User: How does this minibinder sit on its target, a RES domain-containing protein from Betaproteobacteria?

Target: MFVWRISRKEFALDRTGYGASIKGQRWNSASIPAIYAGLSLGIAAMEKLVHTGSNLPLNLVVVRMTLPDDNSLYKIPPPDALPDGWSALPGSPTAATYGDSFLLNGKYLGLIVPSAVIPEARNIVINPNHPMMKEVTIEIIRNFTFDSRLRS

Starting binder: QSVVFLFKVLGPRHMSKFERIEYRIYNAKQAIKKLKVQIKDAEEEGDKEAAKEDKEALKELEKELKKLEKELQ

The predicted pose of the binder on its target:
Amino acid sequence: MFVWRISRKEFALDRTGYGASIKGQRWNSASIPAIYAGLSLGIAAMEKLVHTGSNLPLNLVVVRMTLPDDNSLYKIPPPDALPDGWSALPGSPTAATYGDSFLLNGKYLGLIVPSAVIPEARNIVINPNHPMMKEVTIEIIRNFTFDSRLRS
Amino acid sequence: QSVVFLFKVLGPRHMSKFERIEYRIYNAKQAIKKLKVQIKDAEEEGDKEAAKEDKEALKELEKELKKLEKELQ
């Protein structure tokens, strides 16, 4: 299974998830490592864009992560099982608590959830400390540049 | 015994509340160590934007570490 990140080159091959642990993200609290990716390159690019300031970043690359195809490794909650307010902006304490439980429990390699940006799309939160992380490959595919019309 | 070893072998469901806080302290310290190297590298390369972003992230992570250490005692 392929999942995608748009990342600065210096962070592209990270397997630790410490970047997301600095402040926390939607599905993890600070000090809890996690790796975020989109199930498509399109949603990964959109996620990067909405978290970008007024200037489009340079030195971006397309990262492909290849995950094991074993469905038992993934938690895929139906939308009605997600915590109330999971999609709140700019963040969601209930989503972070839900994701912390997944990361700290250690049962699954990945948590597959809707995007708060485009709810029809899917993101994955990867547990970097799961034993099956050893079967994950991470590859830089190419350089990436946002079209300059996205920030005129 | 190392709390990192317990997490990697047994998972957090076999850890006390305090052991989980110690695990988070360990992770925060590792992230700080890595981030300090990244700031030094960015400054040596003259990448002022990367250095500024990483210094801001370092400040927030150090705040979180202090909070966790206070929760532990």
């Amino acid at each position: 299974m392929f999942v995608w990140r748009i990342s600065r080159k210096e962070f592209a091959l990270d397997r630790t998830g410490y970047g997301a642990s600095i402040k926390g993200q939607r599905w993890n609290s600070a000090s809890i490592p996690a790796i975020y990716a989109g199930l498509s390159l399109g949603i990964a690019a959109m996620e990067k864009l909405v978290h970008t300031g007024s200037n489009l970043p340079l030195n971006l690359v397309v990262v492909r992560m290849t995950l094991p195809d074993d469905n038992s490794l993934y938690k895929i909650p139906p939308p009605d099982a997600l915590p109330d307010g999971w999609s709140a902006l700019p963040g969601s304490p209930t989503a972070a608590t839900y994701g912390d439980s997944f990361l700290l429990n250690g049962k699954y390699l990945g948590l597959i959830v809707p995007s708060a940006v485009i709810p029809e799309a899917r993101n994955i939160v990867i547990n970097p400390n799961h034993p099956m992380m050893k079967e994950v490959t991470i590859e830089i595919i190419r350089n990436f540049t946002f079209d300059s019309r996205l920030r005129s | 015994q190392s709390v990192v070893f317990l997490f990697k072998v047994l998972g957090p469901r076999h850890m006390s509340k305090f052991e989980r806080i110690e695990y988070r302290i360990y992770n925060a310290k590792q992230a700080i160590k890595k981030l300090k190297v990244q700031i030094k590298d960015a400054e040596e390369e003259g990448d002022k934007e990367a250095a500024k972003e990483d210094k801001e992230a370092l400040k927030e992570l150090e705040k979180e570490l202090k909070k966790l250490e206070k929760e532990l005692q």

Reply: The structures and every shift in binding here come from computation, not experiment. The binder's second helix lies across target F11, Y18, I22 and the A30 to P33 loop. Its first helix and following loop meet target L104, N105 and N129, while its third helix reaches target I22 and A30.

User: The first step substitutes E to Q at position 60 and L to M at position 68. What happens?

Reply: E60 has no lasting target contact, and L68 grazes target S31. The pair ranks worse than the start, which remains the baseline. The variant cannot be placed reliably, and such sparse contacts do not explain why.

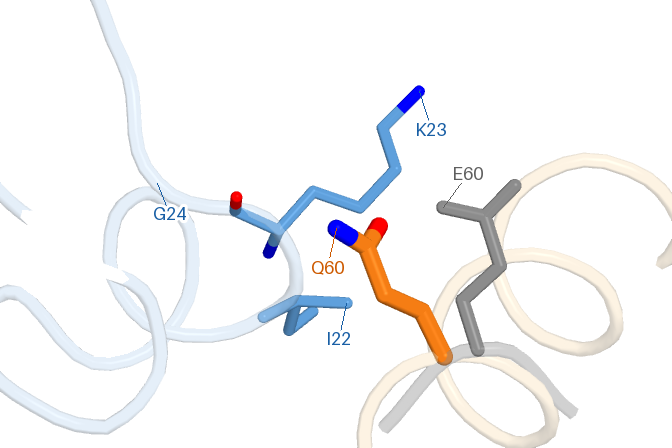
E to Q at position 60 near target I22, K23 and G24, with the old side chain gray, the new orange and target residues blue. Here and below, any dashes link polar atoms that lie close in one sampled model; a bond that most other predictions lack is treated as absent in the text.

User: What about N to Y at position 27?

Reply: N27 rests against target Y18 and P33 and hydrogen bonds to the backbone of target S31. Predicted affinity falls, and the pose becomes uncertain. A large ring may not fit where the compact amide sits.

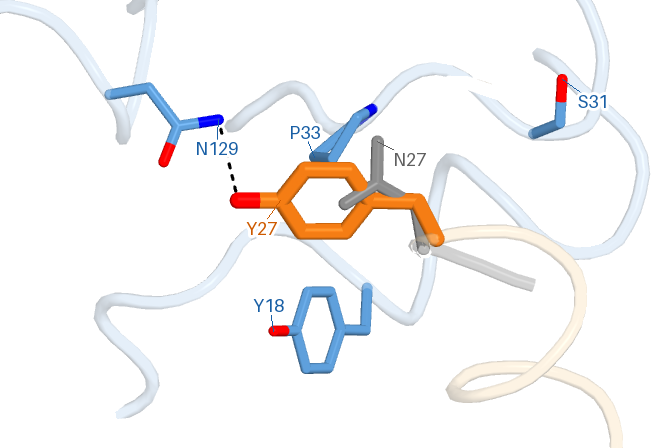
N to Y at position 27, with target Y18, S31, P33 and N129.

User: And A to G at position 31?

Reply: A31 brushes target Y18 and S21. Glycine comes out behind in the prediction, with no dependable pose. Its flexibility may loosen the second helix.

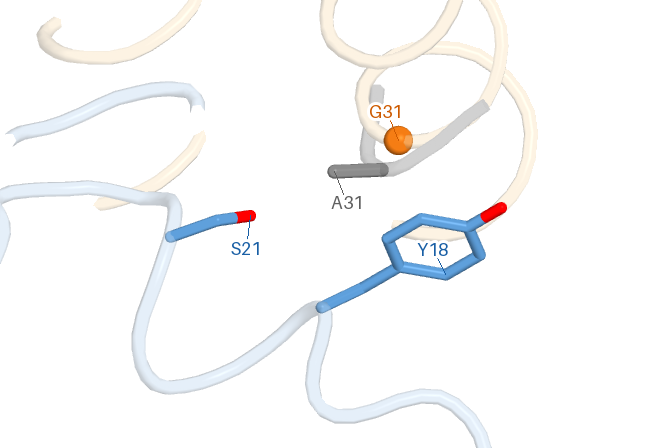
A to G at position 31, beside target Y18 and S21.

User: Next is L to A at position 35.

Reply: L35 leans on target I22. Predicted affinity rises sharply, making this the baseline. Alanine still touches that isoleucine, and binder F7, K8 and A31 gain contacts with target G106, N129 and S21, respectively. Binder R24 and N27 lose their hydrogen bonds to the target's A30 and S31 stretch. The smaller side chain probably lets the binder settle more snugly.

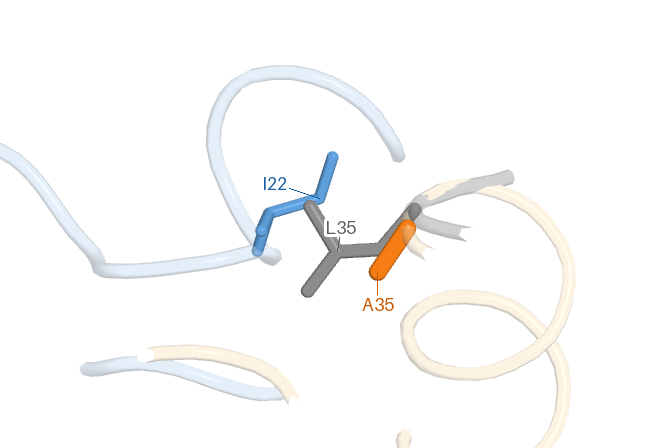
L to A at position 35, beside target I22.

User: How about Q to M at position 30 with L to S at position 61?

Reply: Q30 lies against target Y18, and L61 against target I22, A30 and S31. The pair is strongly disfavored by the calculation and has no trustworthy placement. Losing leucine's nonpolar surface is a plausible cause, though the two effects cannot be separated.

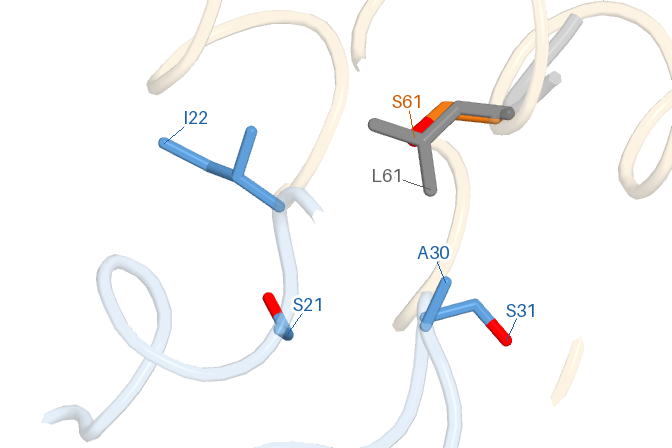
L to S at position 61, with target S21, I22, A30 and S31.

User: What follows from K to Q at position 8 and P to F at position 12?

Reply: K8 touches target N129, and P12 touches target N105. Together the substitutions rank better and are carried forward. Q8 meets target P131, F12 lies on target L104, and binder R24 regains its hydrogen bond to target S31. An aromatic ring should suit the exposed leucine, but either substitution could be responsible.

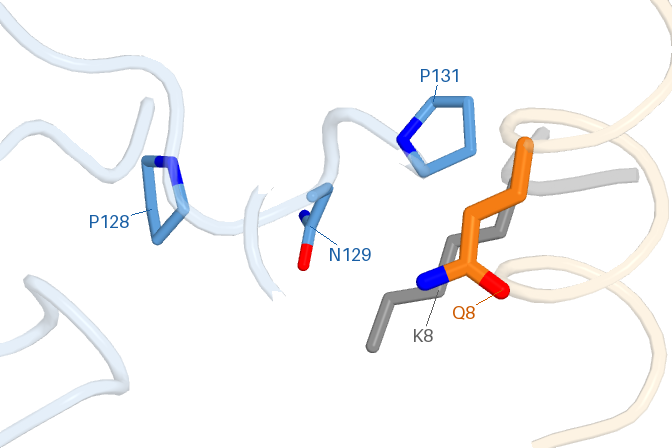
K to Q at position 8, with target P128, N129 and P131.

User: Now take F to Y at position 7 and E to K at position 64.

Reply: F7 nestles against target L104, G106 and N129, while E64 skims target S31. This combination comes out ahead in the prediction and becomes the baseline. Y7 keeps the ring contacts and adds hydrogen bonds to target N127 and the backbone of target L103, L104 and G106. K64 hydrogen bonds to the backbone of target A30, while binder R24 loses target S31 and I32. Both new side chains can donate to backbone carbonyls, so either may help.

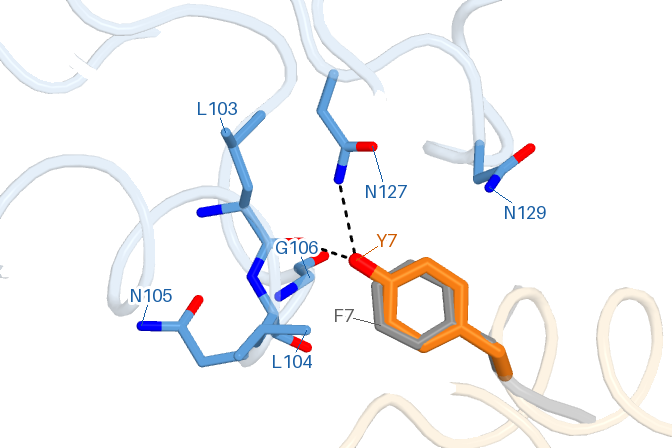
F to Y at position 7, with target L103 to G106, N127 and N129.

User: What about A to Y at position 35 plus E to Y at position 53?

Reply: A35 touches target I22, and E53 forms a salt bridge with target K23. Predicted affinity falls steeply, and no reliable pose emerges. Crowding at 35, loss of the charge pair, or both could account for it.

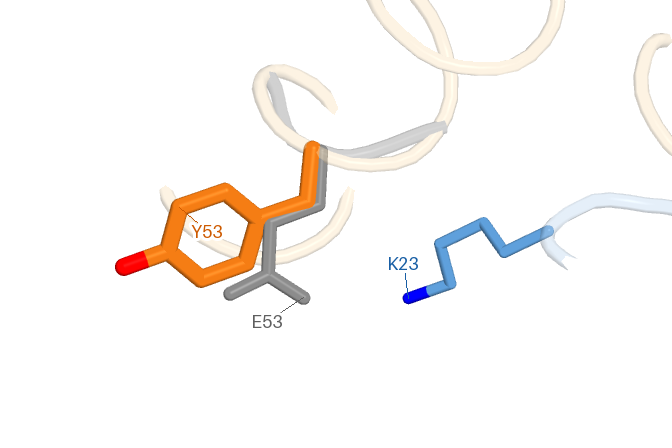
E to Y at position 53, beside target K23.

User: And K to E at position 48?

Reply: K48 makes no persistent target contact. The variant ranks about level, so the baseline stays. Glutamate also stays clear of the target, which probably explains why reversing the charge matters little.

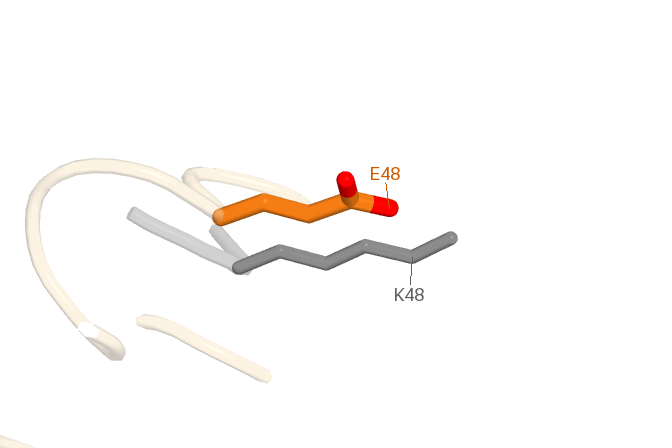
K to E at position 48, with no target residue near enough to draw.

User: What does Q to R at position 30 do?

Reply: Q30 rests on target Y18. Predicted affinity is essentially unchanged, and glutamine stays. Arginine meets the same ring, suggesting that either long side chain supplies enough surface.

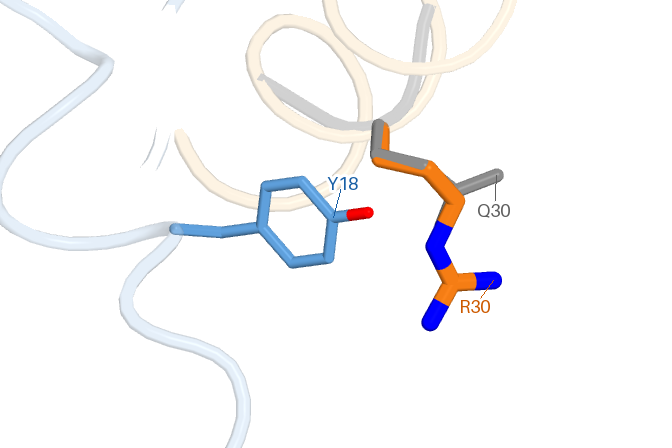
Q to R at position 30, beside target Y18.

User: How does K to S at position 34 fare?

Reply: K34 lies along target Y18, G19 and I22. The calculation finds little difference, and lysine is retained. Serine keeps target Y18 and I22 but not G19, and binder Y7 loses its hydrogen bond to the target L104 backbone. Lysine's length and charge appear dispensable.

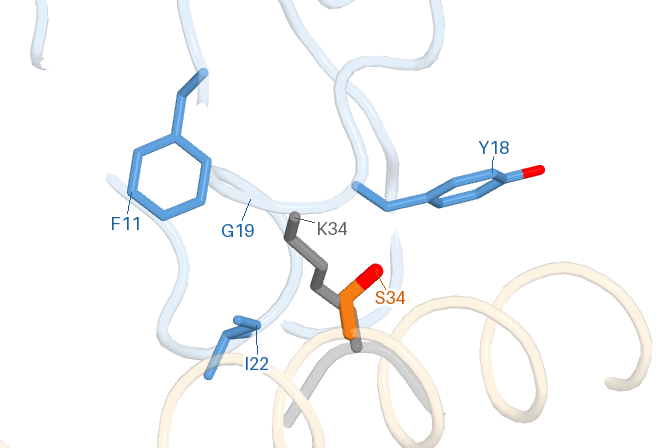
K to S at position 34, with target F11, Y18, G19 and I22.

User: And A to D at position 31?

Reply: A31 sits against target S21. Aspartate is computed to be highly unfavorable, leaving the pose unresolved. A charged group is probably hard to bury here. Since glycine also ranks worse, a small nonpolar side chain that supports the helix seems the best fit.

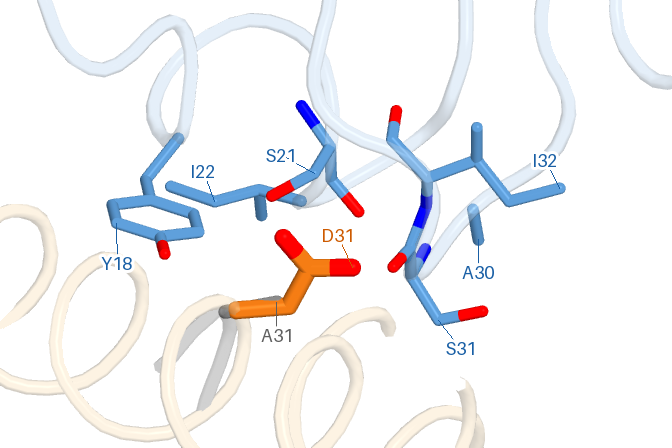
A to D at position 31, with target Y18, S21, I22 and A30 to I32.

User: Suppose Q to R at position 30 comes with D to E at position 41?

Reply: Q30 contacts target Y18, while D41 has no regular partner on the target. The pair comes out roughly even in the prediction and is not kept. R30 stays on target Y18, E41 just reaches target F11, and binder Y7 loses its bond to the target L104 backbone. These shifts seem too minor to matter.

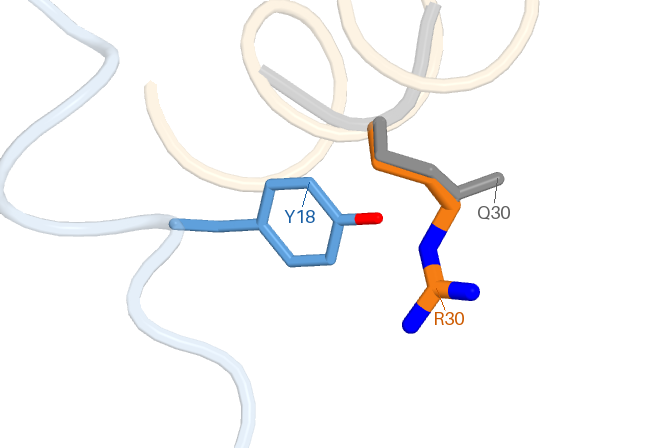
Q to R at position 30, from the paired substitution, beside target Y18.

User: What about Y to F at position 7?

Reply: Y7 hydrogen bonds to target N127 and the backbone of target L103, L104 and G106. Phenylalanine ranks worse, so tyrosine stays. The ring still touches target L104, G106 and N129, but the hydrogen bonds vanish. This isolates the hydroxyl and suggests it contributes to the earlier paired gain.

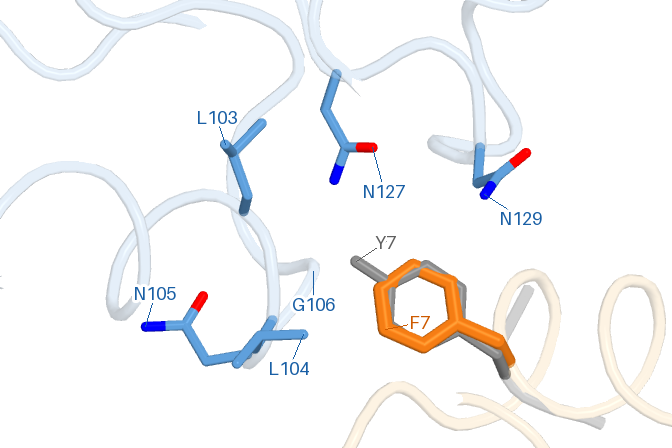
Y to F at position 7, with target L103 to G106, N127 and N129.

User: Next, L to Y at position 61?

Reply: L61 fits against target I22, A30 and S31. Tyrosine comes out far behind in the prediction, without a credible pose. The space may suit a medium nonpolar side chain, which would also fit the result for the serine-containing pair.

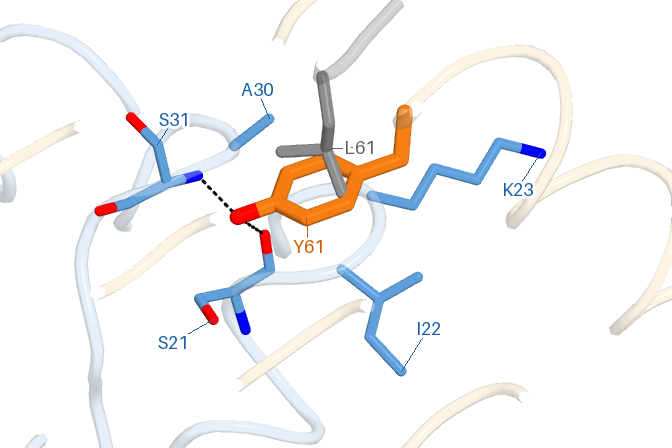
L to Y at position 61, with target S21 to K23, A30 and S31.

User: And K to W at position 64?

Reply: K64 hydrogen bonds to the backbone of target A30. Tryptophan is heavily disfavored by the calculation. The binder adopts a different pose, with W64 against target Y18 and S31 and that bond gone. The bulky ring probably cannot fit the previous arrangement.

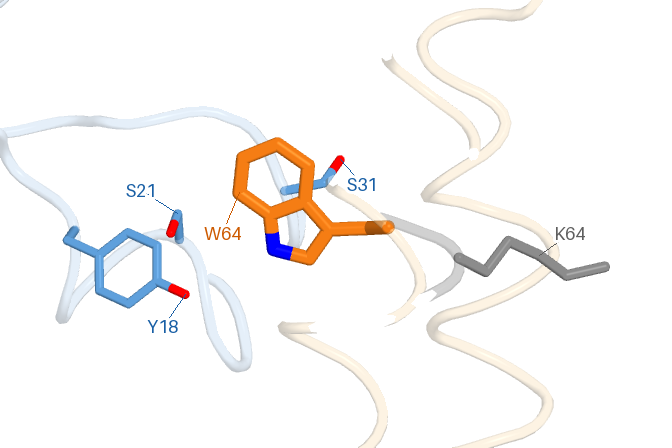
K to W at position 64, with target Y18, S21 and S31.

User: Which design is best overall?

Reply: The baseline from step seven, carrying Y7, Q8, F12, A35 and K64. It ranks far better than the start, and its predicted interface is confident.

Final binder: QSVVFLYQVLGFRHMSKFERIEYRIYNAKQAIKKAKVQIKDAEEEGDKEAAKEDKEALKELEKKLKKLEKELQ

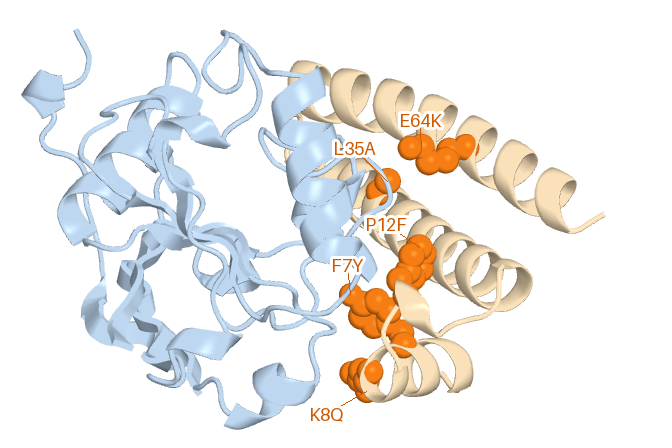
The final complex, with the target pale blue, the binder pale orange and side chains that differ from the start as orange spheres.

User: So what does this target want from a binder?

Reply: The predictions favor tyrosine at binder position 7, with its ring against target L104 and its hydroxyl bonding to the nearby backbone. They favor alanine at 31 and 35, facing target S21 and I22, leucine at 61 beside that same isoleucine, and asparagine over tyrosine at 27.

Support for Q8, F12 and K64 comes with the caveat that each enters in a pair. Likewise, E53 forms a salt bridge with target K23 but is never changed alone. Binder positions 30, 34, 41 and 48 look more tolerant, accepting arginine, serine, glutamate and glutamate, respectively.

The predictions argue against glycine or aspartate at 31, removing the hydroxyl at 7, and large side chains at 35. Bulky aromatics at 27, 61 and 64 are also disfavored, probably because the helices need to lie close to the target there.